# Designing a minibinder for a Caballeronia Fis family transcriptional regulator

The target is a Fis family transcriptional regulator from Caballeronia, possibly a single domain of it.

Target sequence: MTQHMQDTTAAYMERARVLTSMKRRAVEEIIKSRGGTQMTHVAVQRKAATILGKLAASINVRAGDARQLVKMYERFGEFEMRAELESLFGIADLQLLATETDEAVKAAIQMKRADMNLTGAAITTRLRNQPPRSREIRKNK

Starting binder sequence: NFFASSENQDEFFALLARLLKNPPAIAKIFRFLIRDDDDDDDDDDDDDDDEEKPKKVFREIKRILKEAEKEEALKQ

Structure prediction before any mutation:
Amino acid sequence: MTQHMQDTTAAYMERARVLTSMKRRAVEEIIKSRGGTQMTHVAVQRKAATILGKLAASINVRAGDARQLVKMYERFGEFEMRAELESLFGIADLQLLATETDEAVKAAIQMKRADMNLTGAAITTRLRNQPPRSREIRKNK
Amino acid sequence: NFFASSENQDEFFALLARLLKNPPAIAKIFRFLIRDDDDDDDDDDDDDDDEEKPKKVFREIKRILKEAEKEEALKQ
Repeated sequence: MTQHMQDTTAAYMERARVLTSMKRRAVEEIIKSRGGTQMTHVAVQRKAATILGKLAASINVRAGDARQLVKMYERFGEFEMRAELESLFGIADLQLLATETDEAVKAAIQMKRADMNLTGAAITTRLRNQPPRSREIRKNK
Repeated sequence: NFFASSENQDEFFALLARLLKNPPAIAKIFRFLIRDDDDDDDDDDDDDDDEEKPKKVFREIKRILKEAEKEEALKQ
């Protein structure tokens, strides 16, 4: 019996937590090895991303996927409704929501609960285009 | 798709989580990876098997972690 919990959004977020912690440690070790005053913050982050990519490859994870997981954890790891996000959305949908405000993400949760067939793309489009509260509604006709 | 699902990836991530709890092992692994990245411009063209380098890195991670845990056990 194989539990396919590793494909759930929650499982991806746990992988994201581990990779994010590894990236943070990589940054610390780069600074120690090179002296912080000898590398810019951007250069340290770039090197850390490369090191993370090598680490990810060693466990059969593409470097781009690893970076996206880290970005996801940085966005949602501490989010107050993280459990709701993980229960309602797939990981690809969370990528779309990652650029939205916390308020928009909460609204997205409400929309998804009301219509489980909505895609993340449809939800983000609706969040960015909210015409029911536009000046058009106040028009005198 | 972000990942093809496998039981081996769960085991690998558990290994990494264990590694996070052993600071001397983390330091050694990142020193290895930093040095390996510094050297890649000279040596990457010799690799005939795309999987060989990631497997070498994984084996080195396991070696360093086992050595660090052995050293910790000897402190007792």

All structures and binding effects described here are computed, not measured.

## Trial 1

Problem: In the starting binder's first helix, F13 rests against target R15, V18, L19, I59 and V61, while binder L19 grazes target M22. Is predicted binding gained or reduced with F13E and L19V?

Solution: Reduced, so the starting binder remains the working design. E13 forms a salt bridge with target R15, but binder D10 loses its own, and V19 still only grazes M22. A carboxylate probably cannot replace an aromatic ring on this largely nonpolar patch.

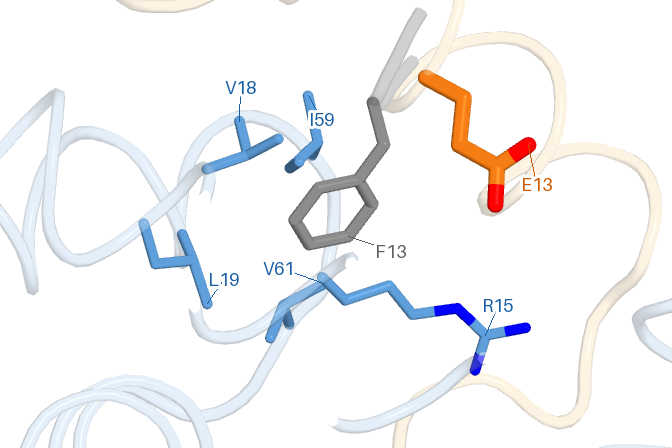
F13E beside target R15, V18, L19, I59 and V61, with the old side chain gray, the new one orange and target residues blue. In every panel, a dashed line is a polar contact in that particular model; the text goes by what most predictions agree on, which may be fewer bonds.

## Trial 2

Problem: Binder D10 pairs with target R15. In the second helix, P23 brushes target R25, and F30 lies against target M22, R25, A26, E29 and I51. Say we introduce D10H, P23L and F30L: is a gain, a loss or no real change predicted?

Solution: No real change, and the working design stays. H10 trades the salt bridge for contact with target Q6, and L23 still brushes R25. L30 keeps the ring's partners except I51, suggesting that this position need not be aromatic.

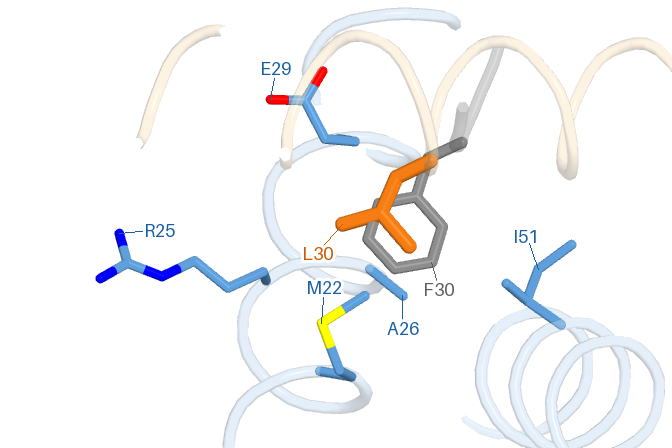
F30L with target M22, R25, A26, E29 and I51.

## Trial 3

Problem: Binder L16, in the first helix, contacts target V18, L55 and I59. In the second, I26 contacts target R25, and I34 meets target E29, I30 and I51. Are L16M, I26V and I34A predicted to strengthen or weaken binding?

Solution: Weaken it, so none is kept. M16 leaves L55 and I59, touching V18 and M22 instead. V26 retains R25, but A34 scarcely reaches target K47 and I51. Thinner nonpolar packing at 16, 34 or both is the likely cost.

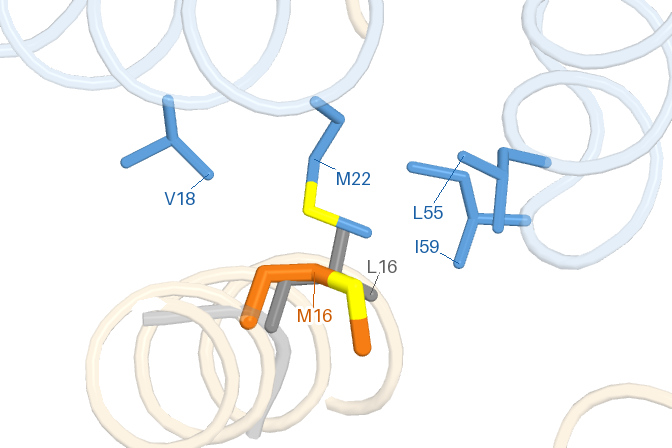
L16M with target V18, M22, L55 and I59.

## Trial 4

Problem: Binder F12 touches target I59, and its neighbour F13 covers target R15, V18, L19, I59 and V61. Could you say whether F12Q with F13W is predicted to favour binding?

Solution: Yes, it is, and this variant becomes the working design. Q12 still touches I59. W13 keeps the old partners except V18, and binder L16 now reaches target M22. The broader indole may cover the patch more effectively, though the two changes cannot be credited separately.

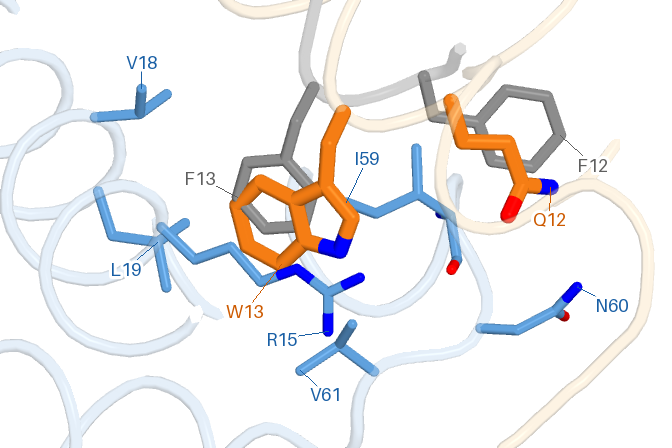
F13W and F12Q with target R15, V18, L19, I59, N60 and V61.

## Trial 5

Problem: Binder I34 sits against target E29, I30 and I51, and P54, in the third helix, touches target A57. Do I34M and P54A leave predicted binding better or worse than in the working design?

Solution: Neither; it looks about equal, and both are set aside. M34 adds target S33 and K47, and A54 keeps A57, but binder D38 loses its salt bridges to target R34 and K47. The gains and losses may cancel.

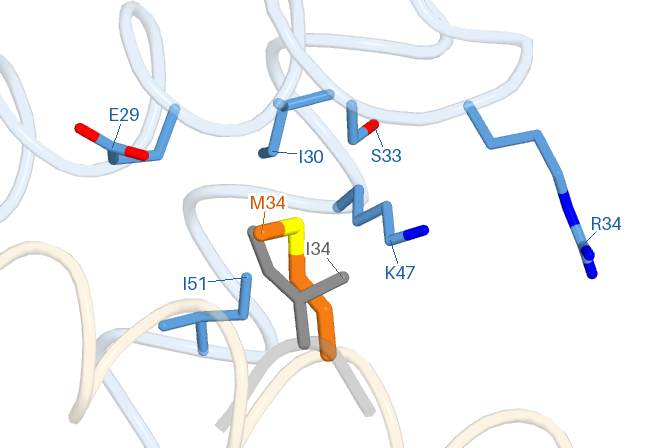
I34M with target E29, I30, S33, R34, K47 and I51.

## Trial 6

Problem: Binder D37, in the second helix, pairs with target K47 and K54 and touches I51. In the binder's loops, D40 pairs with K54 and A4 has no steady partner. If the working design acquires A4M, D37V and D40E, which way is binding expected to move?

Solution: Probably nowhere, so the working design stands. V37 only leans on K54, E40 preserves that lysine's salt bridge, and M4 finds no partner. Nearby binder acids may make D37 dispensable.

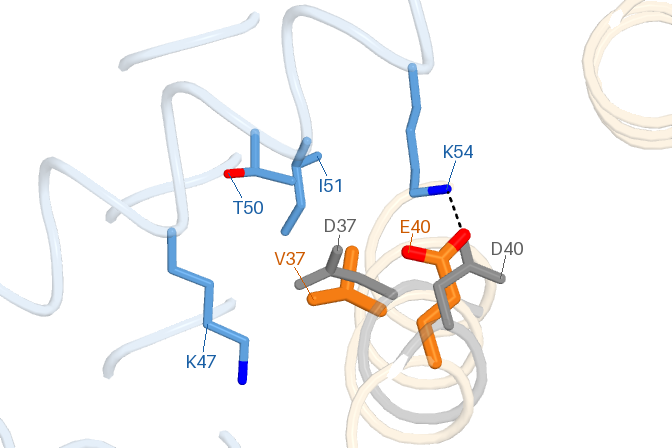
D37V and D40E with target K47, T50, I51 and K54.

## Trial 7

Problem: Binder L20, in the first helix, contacts target V18, S21 and M22. Binder F30 spans target M22, R25, A26, E29, I51 and L55. Is predicted binding gained or reduced with L20K and F30Y?

Solution: Greatly reduced, and both are rejected. K20 keeps only S21 and brings positive charge near target R17. Y30 hydrogen-bonds to the M22 backbone but loses L55. Charge repulsion and lost nonpolar contact are plausible causes, and the new hydroxyl may also be costly to bury.

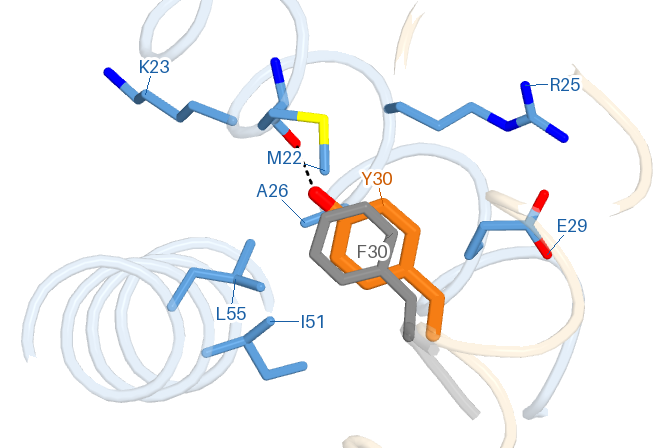
F30Y with target M22, K23, R25, A26, E29, I51 and L55.

## Trial 8

Problem: Binder loop residues F3 and E7 have no steady partners in the working design, while I26 rests on target R25. Say we introduce F3M, E7Q and I26M: is a gain, a loss or no real change predicted?

Solution: No real change, and none is carried forward. M3 and Q7 remain unengaged, and M26 rests on R25. Exchanging one nonpolar side chain for another seems to offer this arginine nothing new.

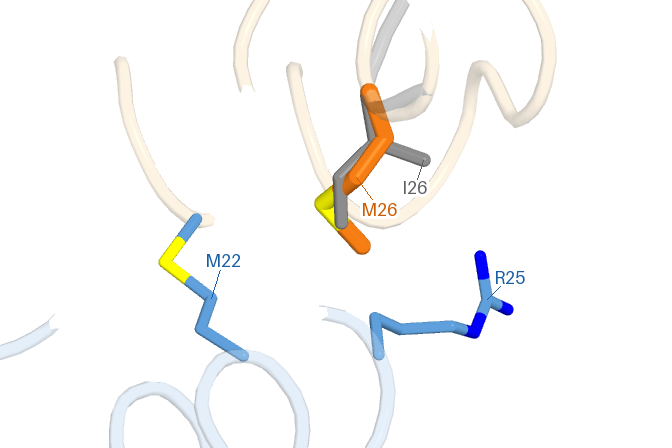
I26M with target M22 and R25.

## Trial 9

Problem: Binder D40 pairs with target K54, and V57, in the third helix, touches target S58. Are D40E and V57L predicted to strengthen or weaken binding?

Solution: Neither, so the working design stays. L57 keeps S58, while E40 has no steady partner this time. The loop's salt bridge appears to contribute little.

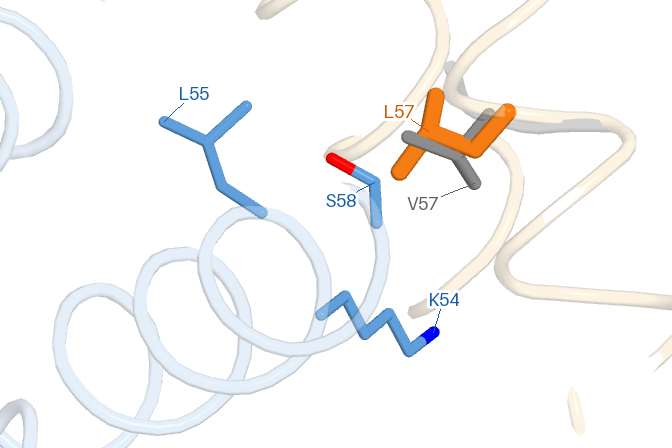
V57L with target K54, L55 and S58.

## Trial 10

Problem: Binder I26 touches target R25, and F30 contacts target M22, R25, A26, E29, I51 and L55. Binder K70, in the third helix, has no steady partner. Would you expect I26S, F30L and K70A to favour binding?

Solution: Yes, the prediction is favourable, and all three enter the working design. S26 touches M22 and hydrogen-bonds to R25, as the backbone of binder L20 now does too. L30 gives up I51 and L55, and A70 has no partner. Smaller side chains may let R25 settle among polar partners. F30L was part of the neutral trial 2, which hints at a role for serine without isolating it.

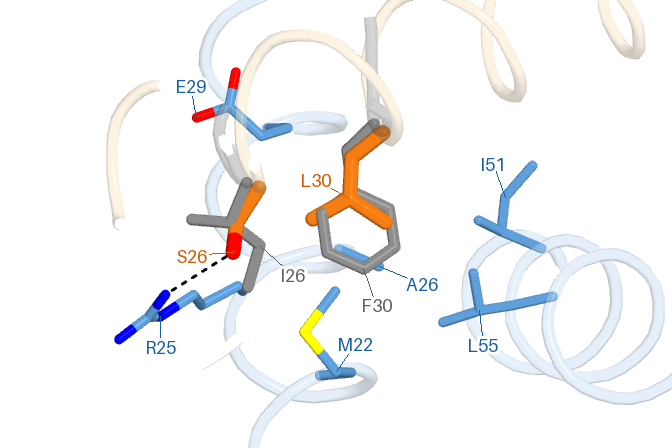
F30L and I26S with target M22, R25, A26, E29, I51 and L55.

## Trial 11

Problem: Binder Q9, in the first helix, grazes target R15. In the second, A27 grazes target E29, and L33 nestles against target I51, K54 and L55. Do Q9M, A27M and L33F leave predicted binding better or worse?

Solution: Far worse, so all are dropped. M9 brushes target I59, N60 and V61, M27 rests on E29, and F33 keeps leucine's partners. The binder's D38 loses its salt bridge to target R34, and its D37 and P54 lose some packing. The ring may be too bulky, but the contacts do not clearly explain so large a decline.

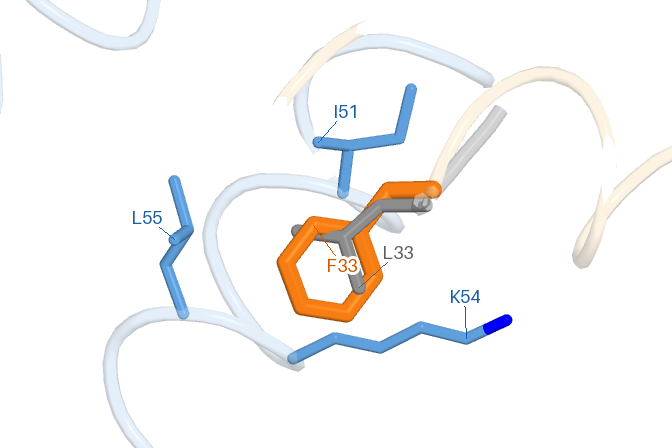
L33F with target I51, K54 and L55.

## Trial 12

Problem: The binder's terminal N1 has no steady partner, and its V57 touches target S58. If the working design acquires N1D and V57K, which way is binding expected to move?

Solution: Downward, so neither is kept. D1 remains unengaged, while K57 loses S58 and sits near target K54. Binder L33 loses contact with that lysine, and binder P54 with target A57. Repulsion between the lysines is the likely cause.

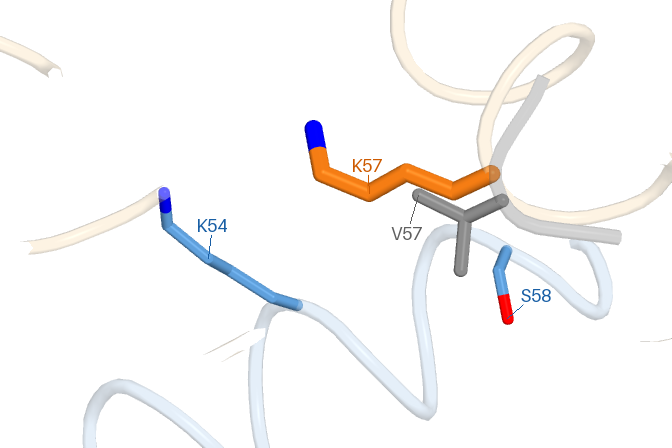
V57K with target K54 and S58.

## Trial 13

Problem: Binder D46 lies in a loop without a steady partner, and binder P54 touches target A57. Is predicted binding gained or reduced with D46K and P54A?

Solution: Neither, and the working design stands. K46 engages nothing, which may be why the charge reversal is tolerated. Alanine at 54 preserves the small contact with A57.

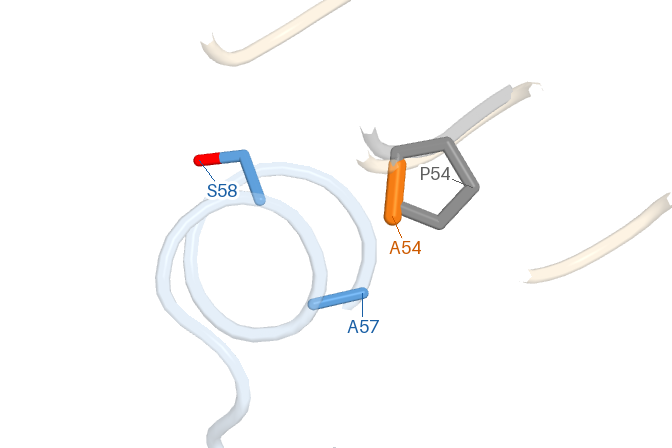
P54A with target A57 and S58.

## Trial 14

Problem: Binder D10 pairs with target R15. In the second helix, I29 has no steady partner and L33 contacts target I51, K54 and L55. Say we introduce D10S, I29L and L33T: is a gain, a loss or no real change predicted?

Solution: A large loss, and the variant is discarded. Its placement on the target is too uncertain to assign contacts. Since trial 2 tolerates losing D10's salt bridge, suspicion falls on L33T: threonine is shorter, more polar and less suited to a helix than leucine.

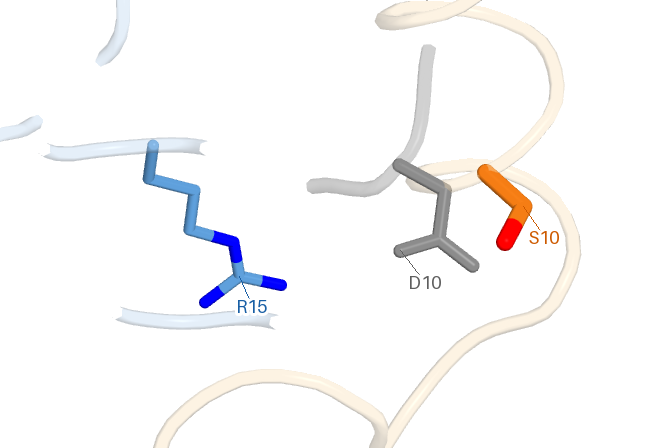
D10S near target R15, with the variant overlaid on the earlier design's pose.

## Trial 15

Problem: Binder L20 contacts target V18, S21, M22 and R25. Binder D37 pairs with target K47 and K54, while D40 now lacks a steady partner. Are L20A, D37V and D40E predicted to strengthen or weaken binding?

Solution: Neither, and none is adopted. A20 retains M22 and the backbone hydrogen bond to R25, so a large side chain seems unnecessary here. V37 rests on target I51 and K54, and E40 pairs with K54, perhaps compensating for the lost acid.

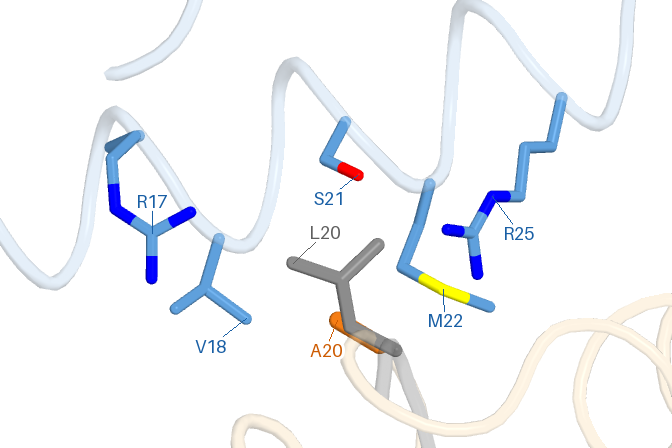
L20A with target R17, V18, S21, M22 and R25.

## Trial 16

Problem: Binder A4 grazes target N60, and binder D37 pairs with target K47 and K54. Binder K53 has no steady partner. Could you say whether A4M, D37V and K53R are predicted to favour binding?

Solution: They are neutral, so the working design stays. M4 and R53 find no partners, and V37 leans on both target lysines. D37's charge again appears dispensable, this time without D40E.

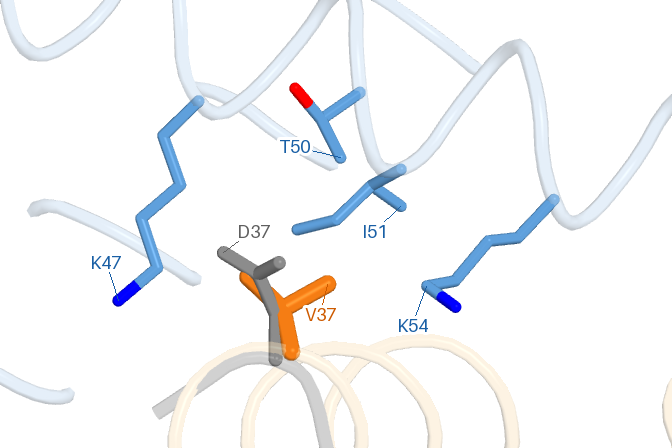
D37V with target K47, T50, I51 and K54.

## Trial 17

Problem: Binder I29 has no steady partner, while I34 contacts target E29, I30 and I51. Do I29L and I34M leave predicted binding better or worse?

Solution: About equal, and neither is kept. L29 just reaches target L55, and M34 keeps isoleucine's partners, although binder D36 and D37 lose salt bridges to target K54 and K47 respectively. Tolerance of I29L here adds to the suspicion of L33T in trial 14.

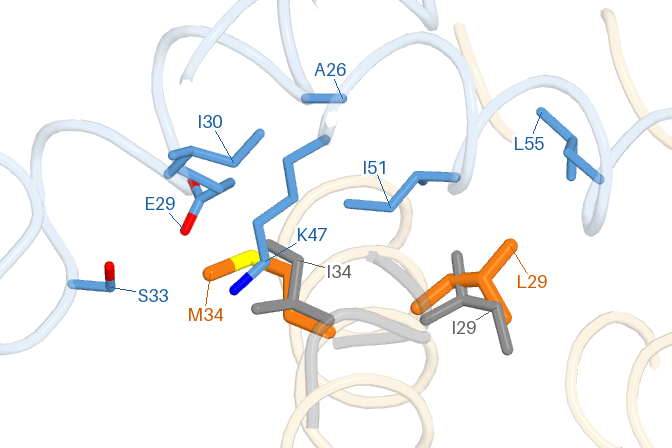
I34M and I29L with target A26, E29, I30, S33, K47, I51 and L55.

## Trial 18

Problem: Binder I34 contacts target E29, I30 and I51, while binder P54 and V57 touch target A57 and S58 respectively. If the working design acquires I34M, P54A and V57I, which way is binding expected to move?

Solution: It most likely stays flat, so the working design stands. M34 and A54 keep the same partners, and I57 adds target K54. The salt bridges lost in trial 17 go again. These conservative swaps seem to preserve enough packing.

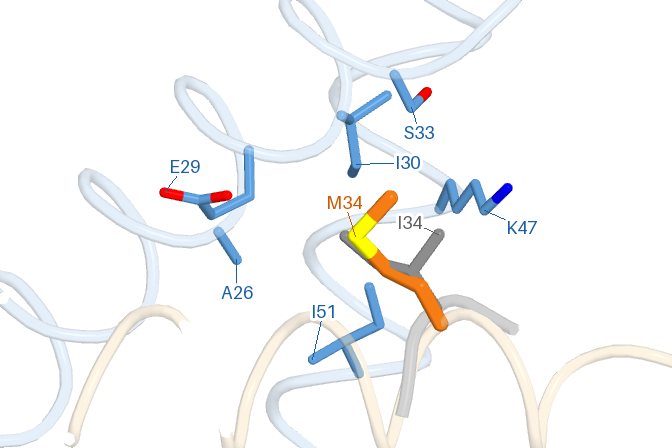
I34M with target A26, E29, I30, S33, K47 and I51.

## Trial 19

Problem: Binder L20 contacts target V18, S21, M22 and R25, and binder P23 brushes R25. Binder L33 meets target I51, K54 and L55. Is predicted binding gained or reduced with L20F, P23A and L33F?

Solution: Greatly reduced, and all are rejected. Each new residue keeps its predecessor's partners, and binder L30 loses target M22, which hardly explains the decline. L33F also appears in trial 11, making crowding at 33 a reasonable guess, though F20 or A23 could contribute.

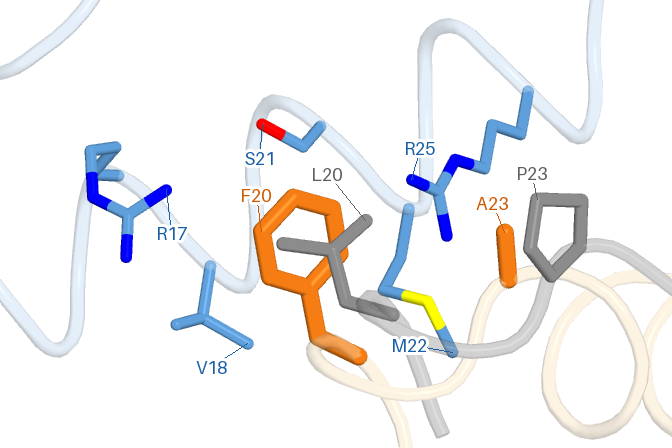
L20F and P23A with target R17, V18, S21, M22 and R25.

## What the target wants from a binder

The best design comes from trial 10 and carries F12Q, F13W, I26S, F30L and K70A. It is predicted to bind better than the starting binder, with a confidently modelled interface.

Final binder sequence: NFFASSENQDEQWALLARLLKNPPASAKILRFLIRDDDDDDDDDDDDDDDEEKPKKVFREIKRILKEAEAEEALKQ

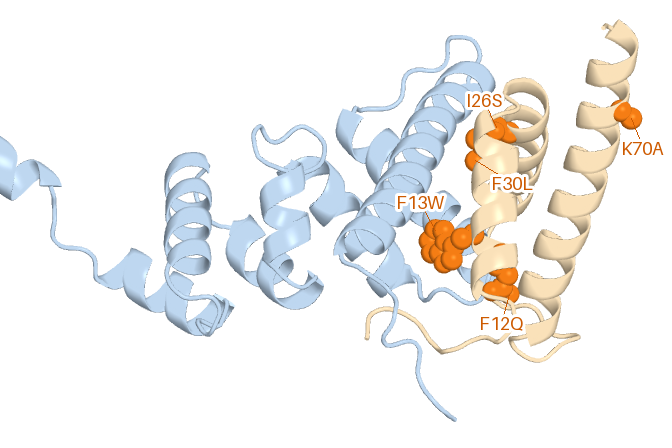
The final complex, with the target pale blue, the binder pale orange and side chains that differ from the start shown as orange spheres.

The predictions favour a nonpolar core. Binder position 13 suits a large aromatic, with tryptophan covering target R15, L19, I59 and V61. Leucine at 16 meets target L55 and I59, and isoleucine or methionine at 34 covers target I30 and I51. Leucine at 33, against target I51, K54 and L55, looks especially worth keeping: every variant replacing it fares far worse in prediction, though always alongside other changes.

Around target M22 and R25, the predictions favour serine at binder position 26 together with leucine at 30, and accept leucine or alanine at 20. Binder acids D10 and D36 to D38 complement target R15, R34, K47 and K54, but their individual salt bridges appear expendable. Position 57 accepts valine, leucine or isoleucine beside target S58.

The predictions argue against glutamate at binder position 13, phenylalanine or threonine at 33, and thinning the packing at 16 and 34 together. They also disfavour lysine at 20 or 57, where it approaches the target's own positive charges.